# Antibody Fv design against a DUF1330 domain-containing protein

The target was a DUF1330 domain-containing protein from Betaproteobacteria, and the sequence used may represent just one domain of it.

Target sequence: MPYYVYKIIPPFKQLEWVHTFEKYKEASAQAKIMRAAMTPRDNYTIKIIFAGNPLQAEDLLSQEREPEPMIGDDY

Starting Fv: VH: EVQLLESGGGLVQPGGSLRLSCAASGFTFSSYQMAWVRQAPGKGLEWVSLLTKDGSKAYYADSVKGRFTISRDNSKNTLFLQMNRLRVEDTAVYFCVRLLSIYINVFDLWGRGTLVTVSS VL: DIQMTQSPSTLSASVGDRVTMTCRASQTIHDYLAWYQQKPGKAPKLLIYQADELESGIPSRFSGSGSGTEFTLTISSLQPDDVATYYCQQYLKGYTFGLGTKVEIK

The site combined strand residues K7, I9, Q14, L15 and E16 with two loop regions, one holding P10, P11 and F12 and the other P40, R41, N43 and Y44. In the starting design, the heavy chain covered the strands, both chains met P11 and F12, and light-chain D31, D52 and E53 formed salt bridges with target R41.

Numbering runs sequentially along each chain and follows no antibody scheme. All structures and outcomes here were computed from models of the interface, and none was measured.

## The CDR3 loops and their surroundings

The first candidate combined heavy-chain N105Q with light-chain K93D and ranked higher than the starting design. N105 in CDR-H3 had hydrogen-bonded to the backbone of target P10. The longer glutamine bonded to target Q14 instead and still lay against P11, while heavy-chain Y103 gained packing on target K7. Light-chain position 93 only grazed P11 with either residue. The contacts pointed toward the glutamine, but neither substitution was tested alone. Both were carried forward in the current lead.

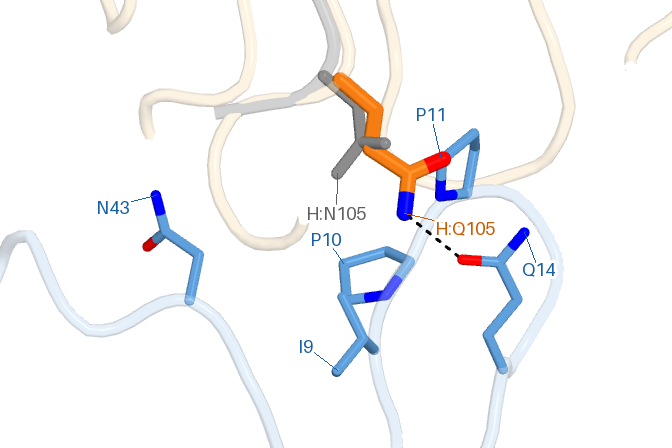
Heavy-chain N105Q is shown near target P10, P11 and Q14, with the old side chain in gray, the new one in orange and target residues in blue. In every panel, a dashed line is a polar contact in that particular model; the text counts only contacts that most of the models share.

Light-chain D93L left the ranking about the same. Leucine, like aspartate, made only glancing contact with target P11, suggesting that this CDR-L3 position was too peripheral for charge or hydrophobicity to matter much. D93 stayed.

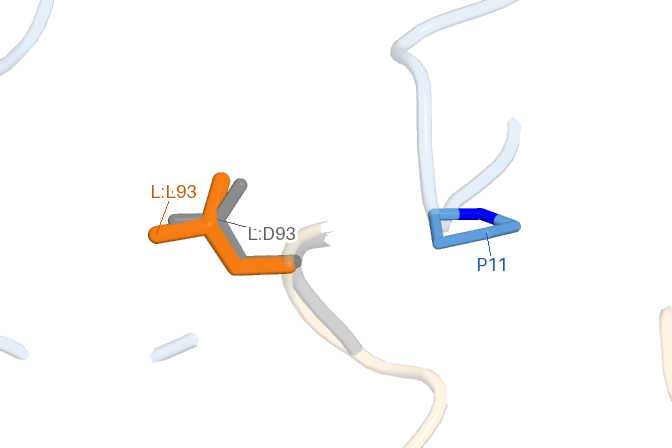
Light-chain D93L is shown beside target P11, with the old binder laid onto the new pose.

Heavy-chain Y103R together with light-chain E53W was predicted to weaken binding. Y103 had hydrogen-bonded to target K7 and E16 and packed against them, I9 and Y44. Arginine formed a salt bridge with E16, but lost the I9 contact and brought a positive charge close to K7. In CDR-L2, tryptophan still lay against target R41 but could not replace the glutamate's salt bridge. Either change could have accounted for the loss, and neither was kept.

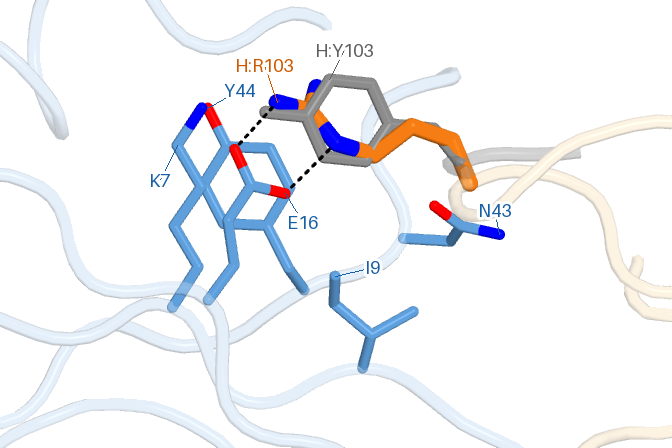
Heavy-chain Y103R is shown among target K7, I9, E16, N43 and Y44.

With heavy-chain I102W, predicted affinity increased. Isoleucine at this CDR-H3 position had touched only target I9. Tryptophan kept that contact, extended across Q14 and E16, and hydrogen-bonded to E16. Its broad ring and NH donor probably suited a strand surface that mixed hydrophobic and polar groups. This candidate became the current lead.

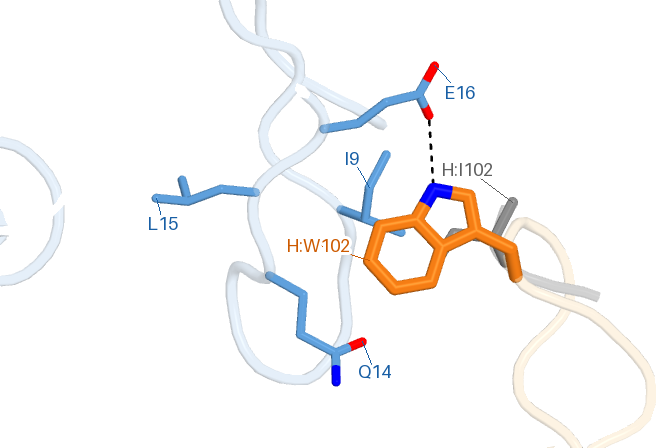
Heavy-chain I102W is shown against target I9, Q14, L15 and E16.

## Around the P10–F12 loop

Light-chain Y95V made the design far less likely to bind, by the model. The CDR-L3 tyrosine had rested against target P11 and F12, and with valine no reliable complex was predicted. Aromatic rings pack well against proline and phenylalanine, and the short, branched valine presumably could not fill the same space. The current lead kept Y95.

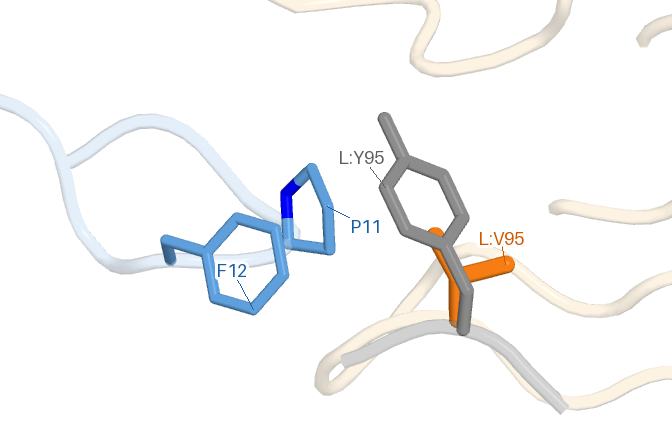
Light-chain Y95V is shown near target P11 and F12, with the variant laid onto the earlier design's pose.

Next door, light-chain G94S was predicted to be harmless. Serine preserved the backbone-to-backbone hydrogen bond with target P11 and added contact with F12. That extra contact brought no clear gain, so glycine remained.

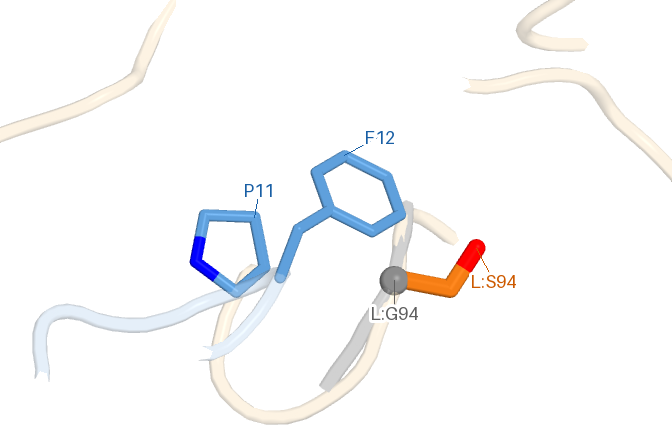
Light-chain G94S is shown beside target P11 and F12.

A candidate carrying heavy-chain Y59T and light-chain Y95R ranked far lower and was dropped. Y59 in CDR-H2 had packed against target F12 and Q14, and Y95 against P11 and F12, so both rings flanking F12 disappeared at once. The model could not place this variant with confidence. Lost aromatic packing was a plausible cause, though each substitution's share was unknown.

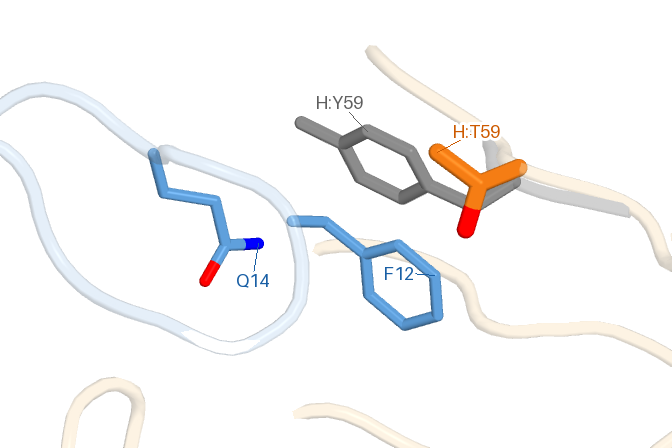
Heavy-chain Y59T is shown near target F12 and Q14, with the variant laid onto the earlier design's pose.

Light-chain L92I made no appreciable difference to predicted affinity. Both isomers only brushed target P10 and P11, so moving the side chain's branch point apparently changed little. The current lead retained L92.

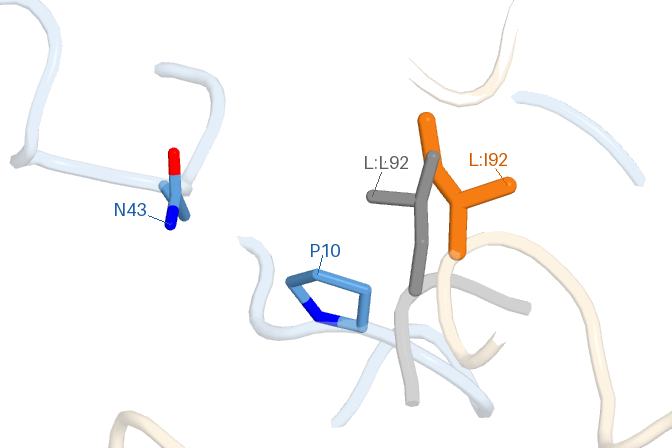
Light-chain L92I is shown with target P10 and N43.

## The Q14 and F12 surface and the light-chain rim

Pairing heavy-chain Q33E with heavy-chain L50I was predicted to be very harmful. Q33 in CDR-H1 had hydrogen-bonded to target Q14, whereas glutamate held no lasting contact with the target. Glutamate has nearly the same shape as glutamine, but it lacks the amide donor and carries a charge that is costly to bury. Isoleucine at position 50 still packed on target F12. The lost bond was the visible change, although a contribution from L50I could not be excluded. Both were discarded.

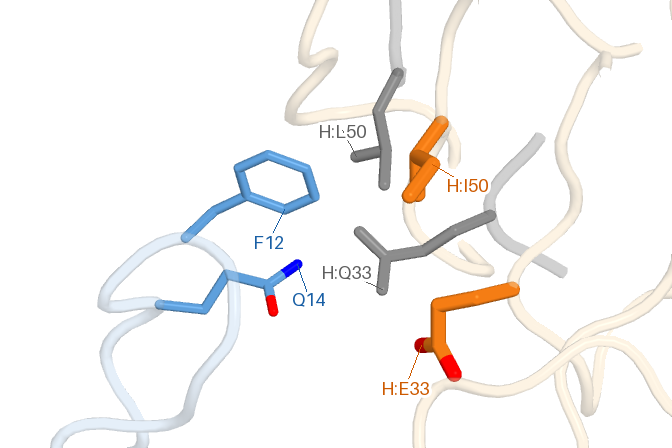
Heavy-chain L50I and Q33E are shown with target F12 and Q14.

Light-chain H30E with light-chain G94R ranked about level with the current lead and was not adopted. Position 30 in CDR-L1 made no consistent target contact before or after. R94 kept the backbone bond to target P11 and touched F12, much as serine had, so there seemed to be room for a long, flexible side chain.

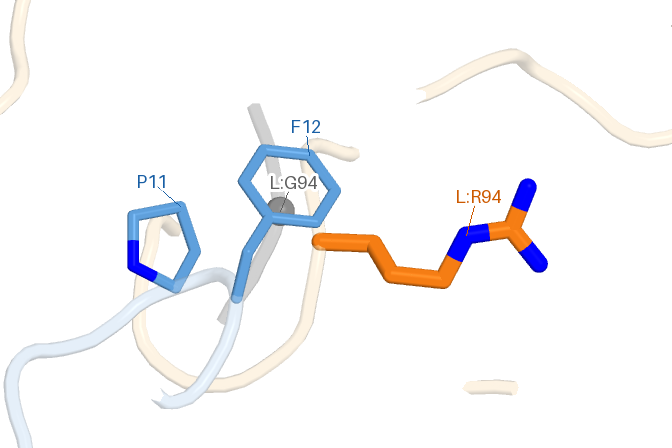
Light-chain G94R is shown beside target P11 and F12.

Predicted affinity fell sharply when light-chain Y32H was combined with light-chain Y95G. Y32 in CDR-L1 had lain against target P10 and N43, and Y95 against P11 and F12. The variant yielded no dependable pose and was set aside. Given the result with valine, removing the Y95 side chain could have been enough, leaving the histidine's effect unresolved.

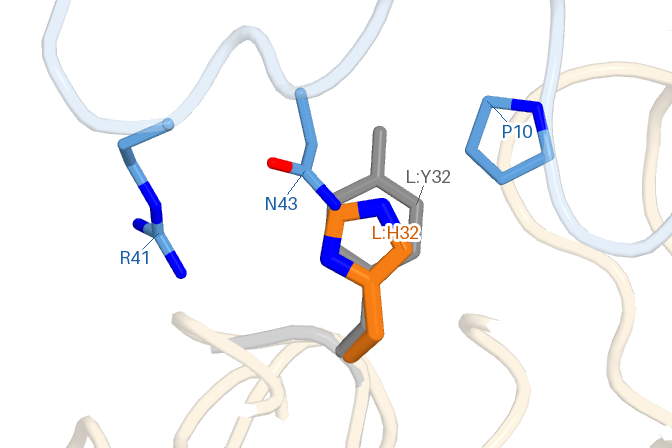
Light-chain Y32H is shown near target P10, R41 and N43, with the variant laid onto the earlier design's pose.

Heavy-chain Q33P ranked lower. Proline could not reproduce the hydrogen bond to target Q14, and heavy-chain W102 also lost its packing against target E16. As a lone substitution, it supported a role for Q33 in holding Q14 and perhaps in positioning CDR-H3, though proline may also have disturbed the backbone. Q33 was retained.

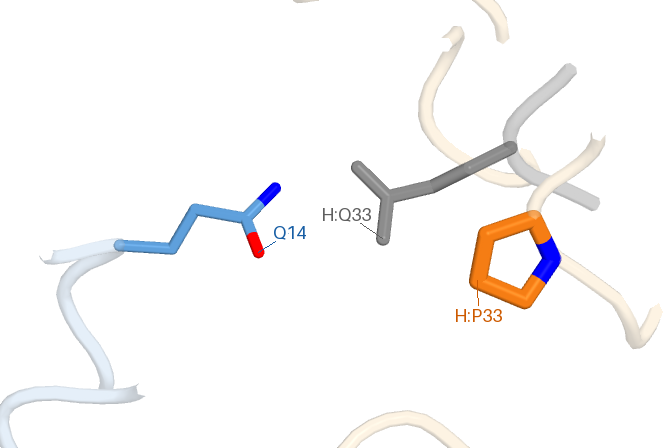
Heavy-chain Q33P is shown with target Q14.

Heavy-chain L50Q was neutral in the prediction. Glutamine packed against target F12 as leucine had, which suggested that this CDR-H2 position did not need a strictly hydrophobic residue. The current lead was unchanged.

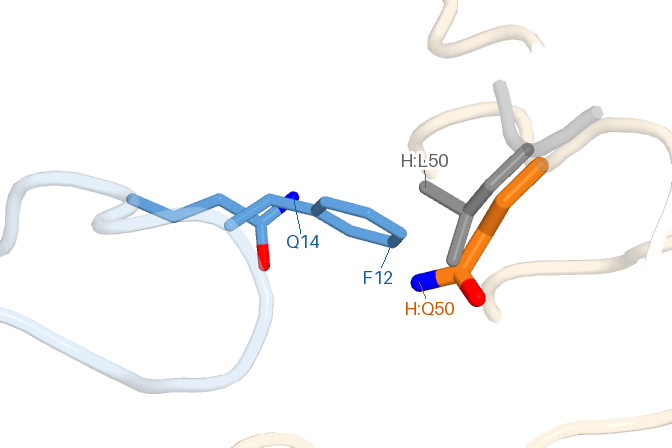
Heavy-chain L50Q is shown with target F12 and Q14.

The ranking also held steady with light-chain H30Q. Neither histidine nor glutamine engaged the target consistently, in keeping with a position outside the working interface. H30 stayed.

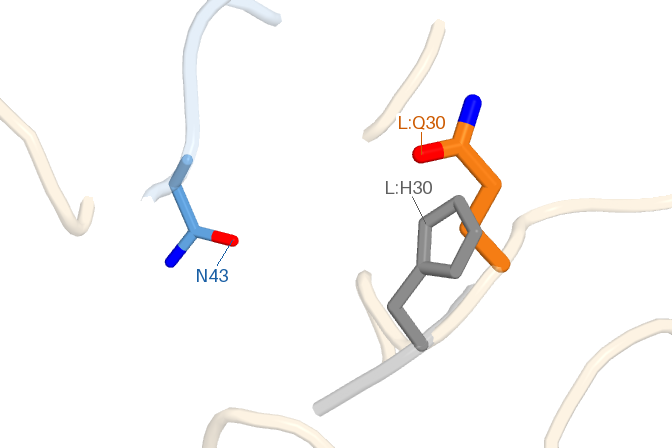
Light-chain H30Q is shown with target N43.

## The flanks of the proline loop

Reversing the earlier change with heavy-chain Q105N, alongside light-chain L92R, was predicted to weaken binding greatly. Q105 had packed on target P11 and bonded to Q14, while L92 sat at the fringe of P10 and P11. No trustworthy pose emerged. The starting design had accommodated N105, which cast some suspicion on the long, charged arginine, but the design had changed since then and the two effects could not be separated. Neither was carried forward.

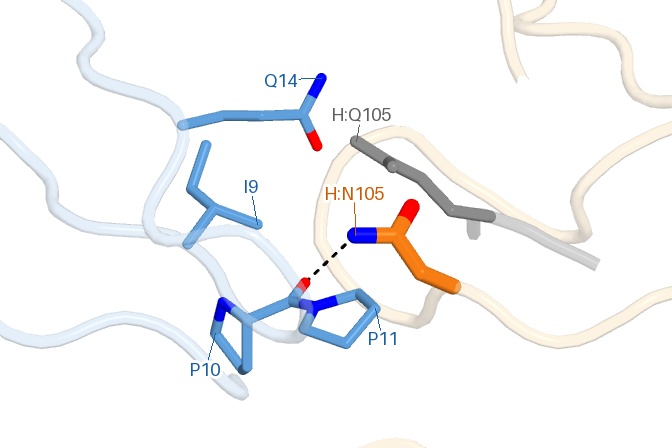
Heavy-chain Q105N is shown near target I9, P10, P11 and Q14.

Light-chain G94W ranked far below the current lead and was rejected. Glycine had bonded to target P11 through its backbone, and with tryptophan the model found no convincing complex. Since serine and arginine had both been tolerated, glycine itself was not required. More likely, the wide, rigid ring could not fit beside P11 and F12, where arginine could bend away.

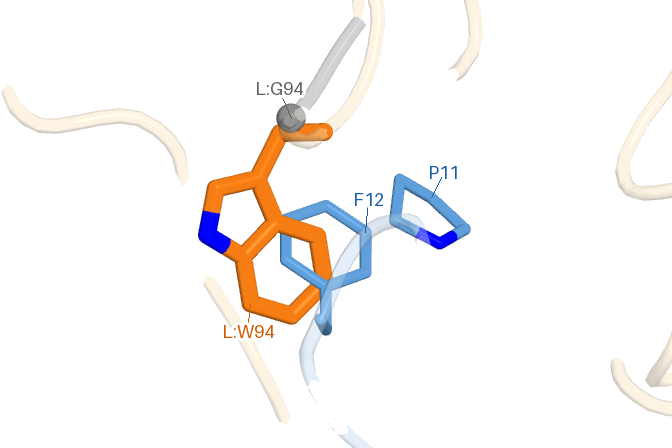
Light-chain G94W is shown near target P11 and F12, with the variant laid onto the earlier design's pose.

Light-chain Y32N was predicted to strengthen binding. Asparagine gave up the tyrosine's packing against target P10 and N43 and hydrogen-bonded to N43 instead. A compact amide may have matched this polar loop better than a bulky ring, since amides can both donate and accept hydrogen bonds. This candidate became the current lead.

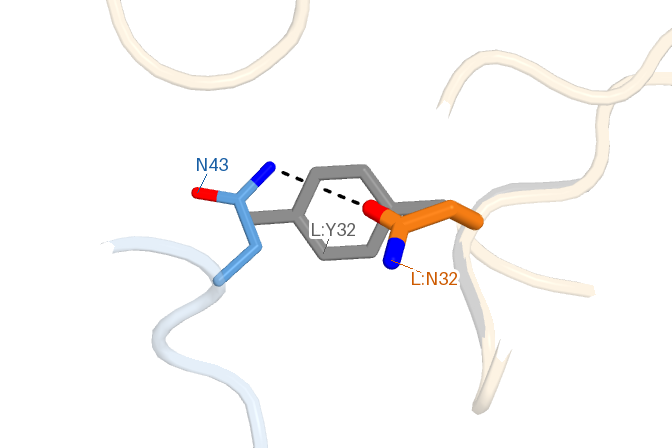
Light-chain Y32N is shown beside target N43, with the old binder laid onto the new pose.

Heavy-chain Y59Q left the design much less likely to bind, by the model. The tyrosine had covered target F12 and Q14, and without it no pose could be assigned with confidence. Glutamine had sufficed at heavy-chain position 50, but here the broad aromatic face seemed to be needed, a reading also consistent with the candidate containing Y59T. Y59 was kept.

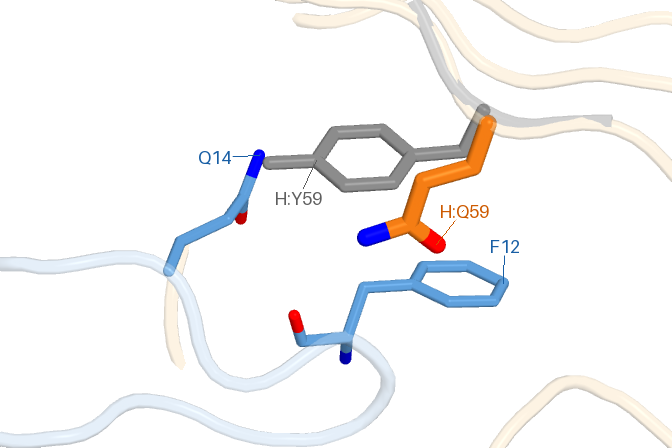
Heavy-chain Y59Q is shown near target F12 and Q14, with the variant laid onto the earlier design's pose.

## The resulting design

The best design overall carried heavy-chain I102W and N105Q with light-chain Y32N and K93D. It ranked far higher than the starting design, and its interface was predicted with moderate confidence.

Final Fv: VH: EVQLLESGGGLVQPGGSLRLSCAASGFTFSSYQMAWVRQAPGKGLEWVSLLTKDGSKAYYADSVKGRFTISRDNSKNTLFLQMNRLRVEDTAVYFCVRLLSWYIQVFDLWGRGTLVTVSS VL: DIQMTQSPSTLSASVGDRVTMTCRASQTIHDNLAWYQQKPGKAPKLLIYQADELESGIPSRFSGSGSGTEFTLTISSLQPDDVATYYCQQYLDGYTFGLGTKVEIK

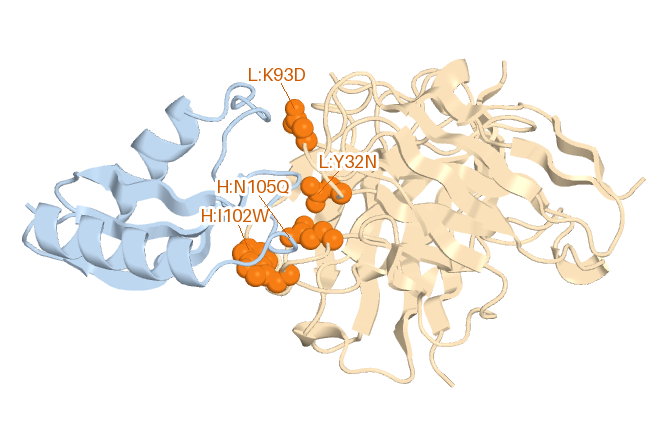
The whole final complex is shown with the target in pale blue, the binder in pale orange and the side chains that differ from the start as orange spheres.

## What this target wants

The predictions favored aromatic packing around target P11 and F12, above all from heavy-chain Y59 and light-chain Y95. Every candidate that replaced either tyrosine ranked far lower. Heavy-chain W47 and L50 completed the surface against F12, with glutamine also acceptable at position 50. Light-chain position 94 bonded to P11 through its backbone and accepted small or flexible side chains, but not tryptophan.

Along the target's strands, the model preferred large rings that could also hydrogen-bond: heavy-chain W102 over I9, Q14 and E16, and probably Y103 between K7 and E16. Target Q14 was met by the neutral amides of heavy-chain Q33 and Q105, although the evidence for Q105 came only from paired substitutions.

At the other target loop, the predictions favored a small amide at light-chain position 32 facing N43. Light-chain D31, D52 and E53 kept their salt bridges with target R41, but their individual value was not established. Light-chain positions 30 and 93 offered little in the substitutions tried.

The changes to avoid, by the model, were removing either tyrosine beside F12, adding rigid bulk at light-chain position 94, and giving up the hydrogen bond from heavy-chain Q33. Arginine at heavy-chain position 103 or light-chain position 92 also warranted caution, though each was tested only with another substitution.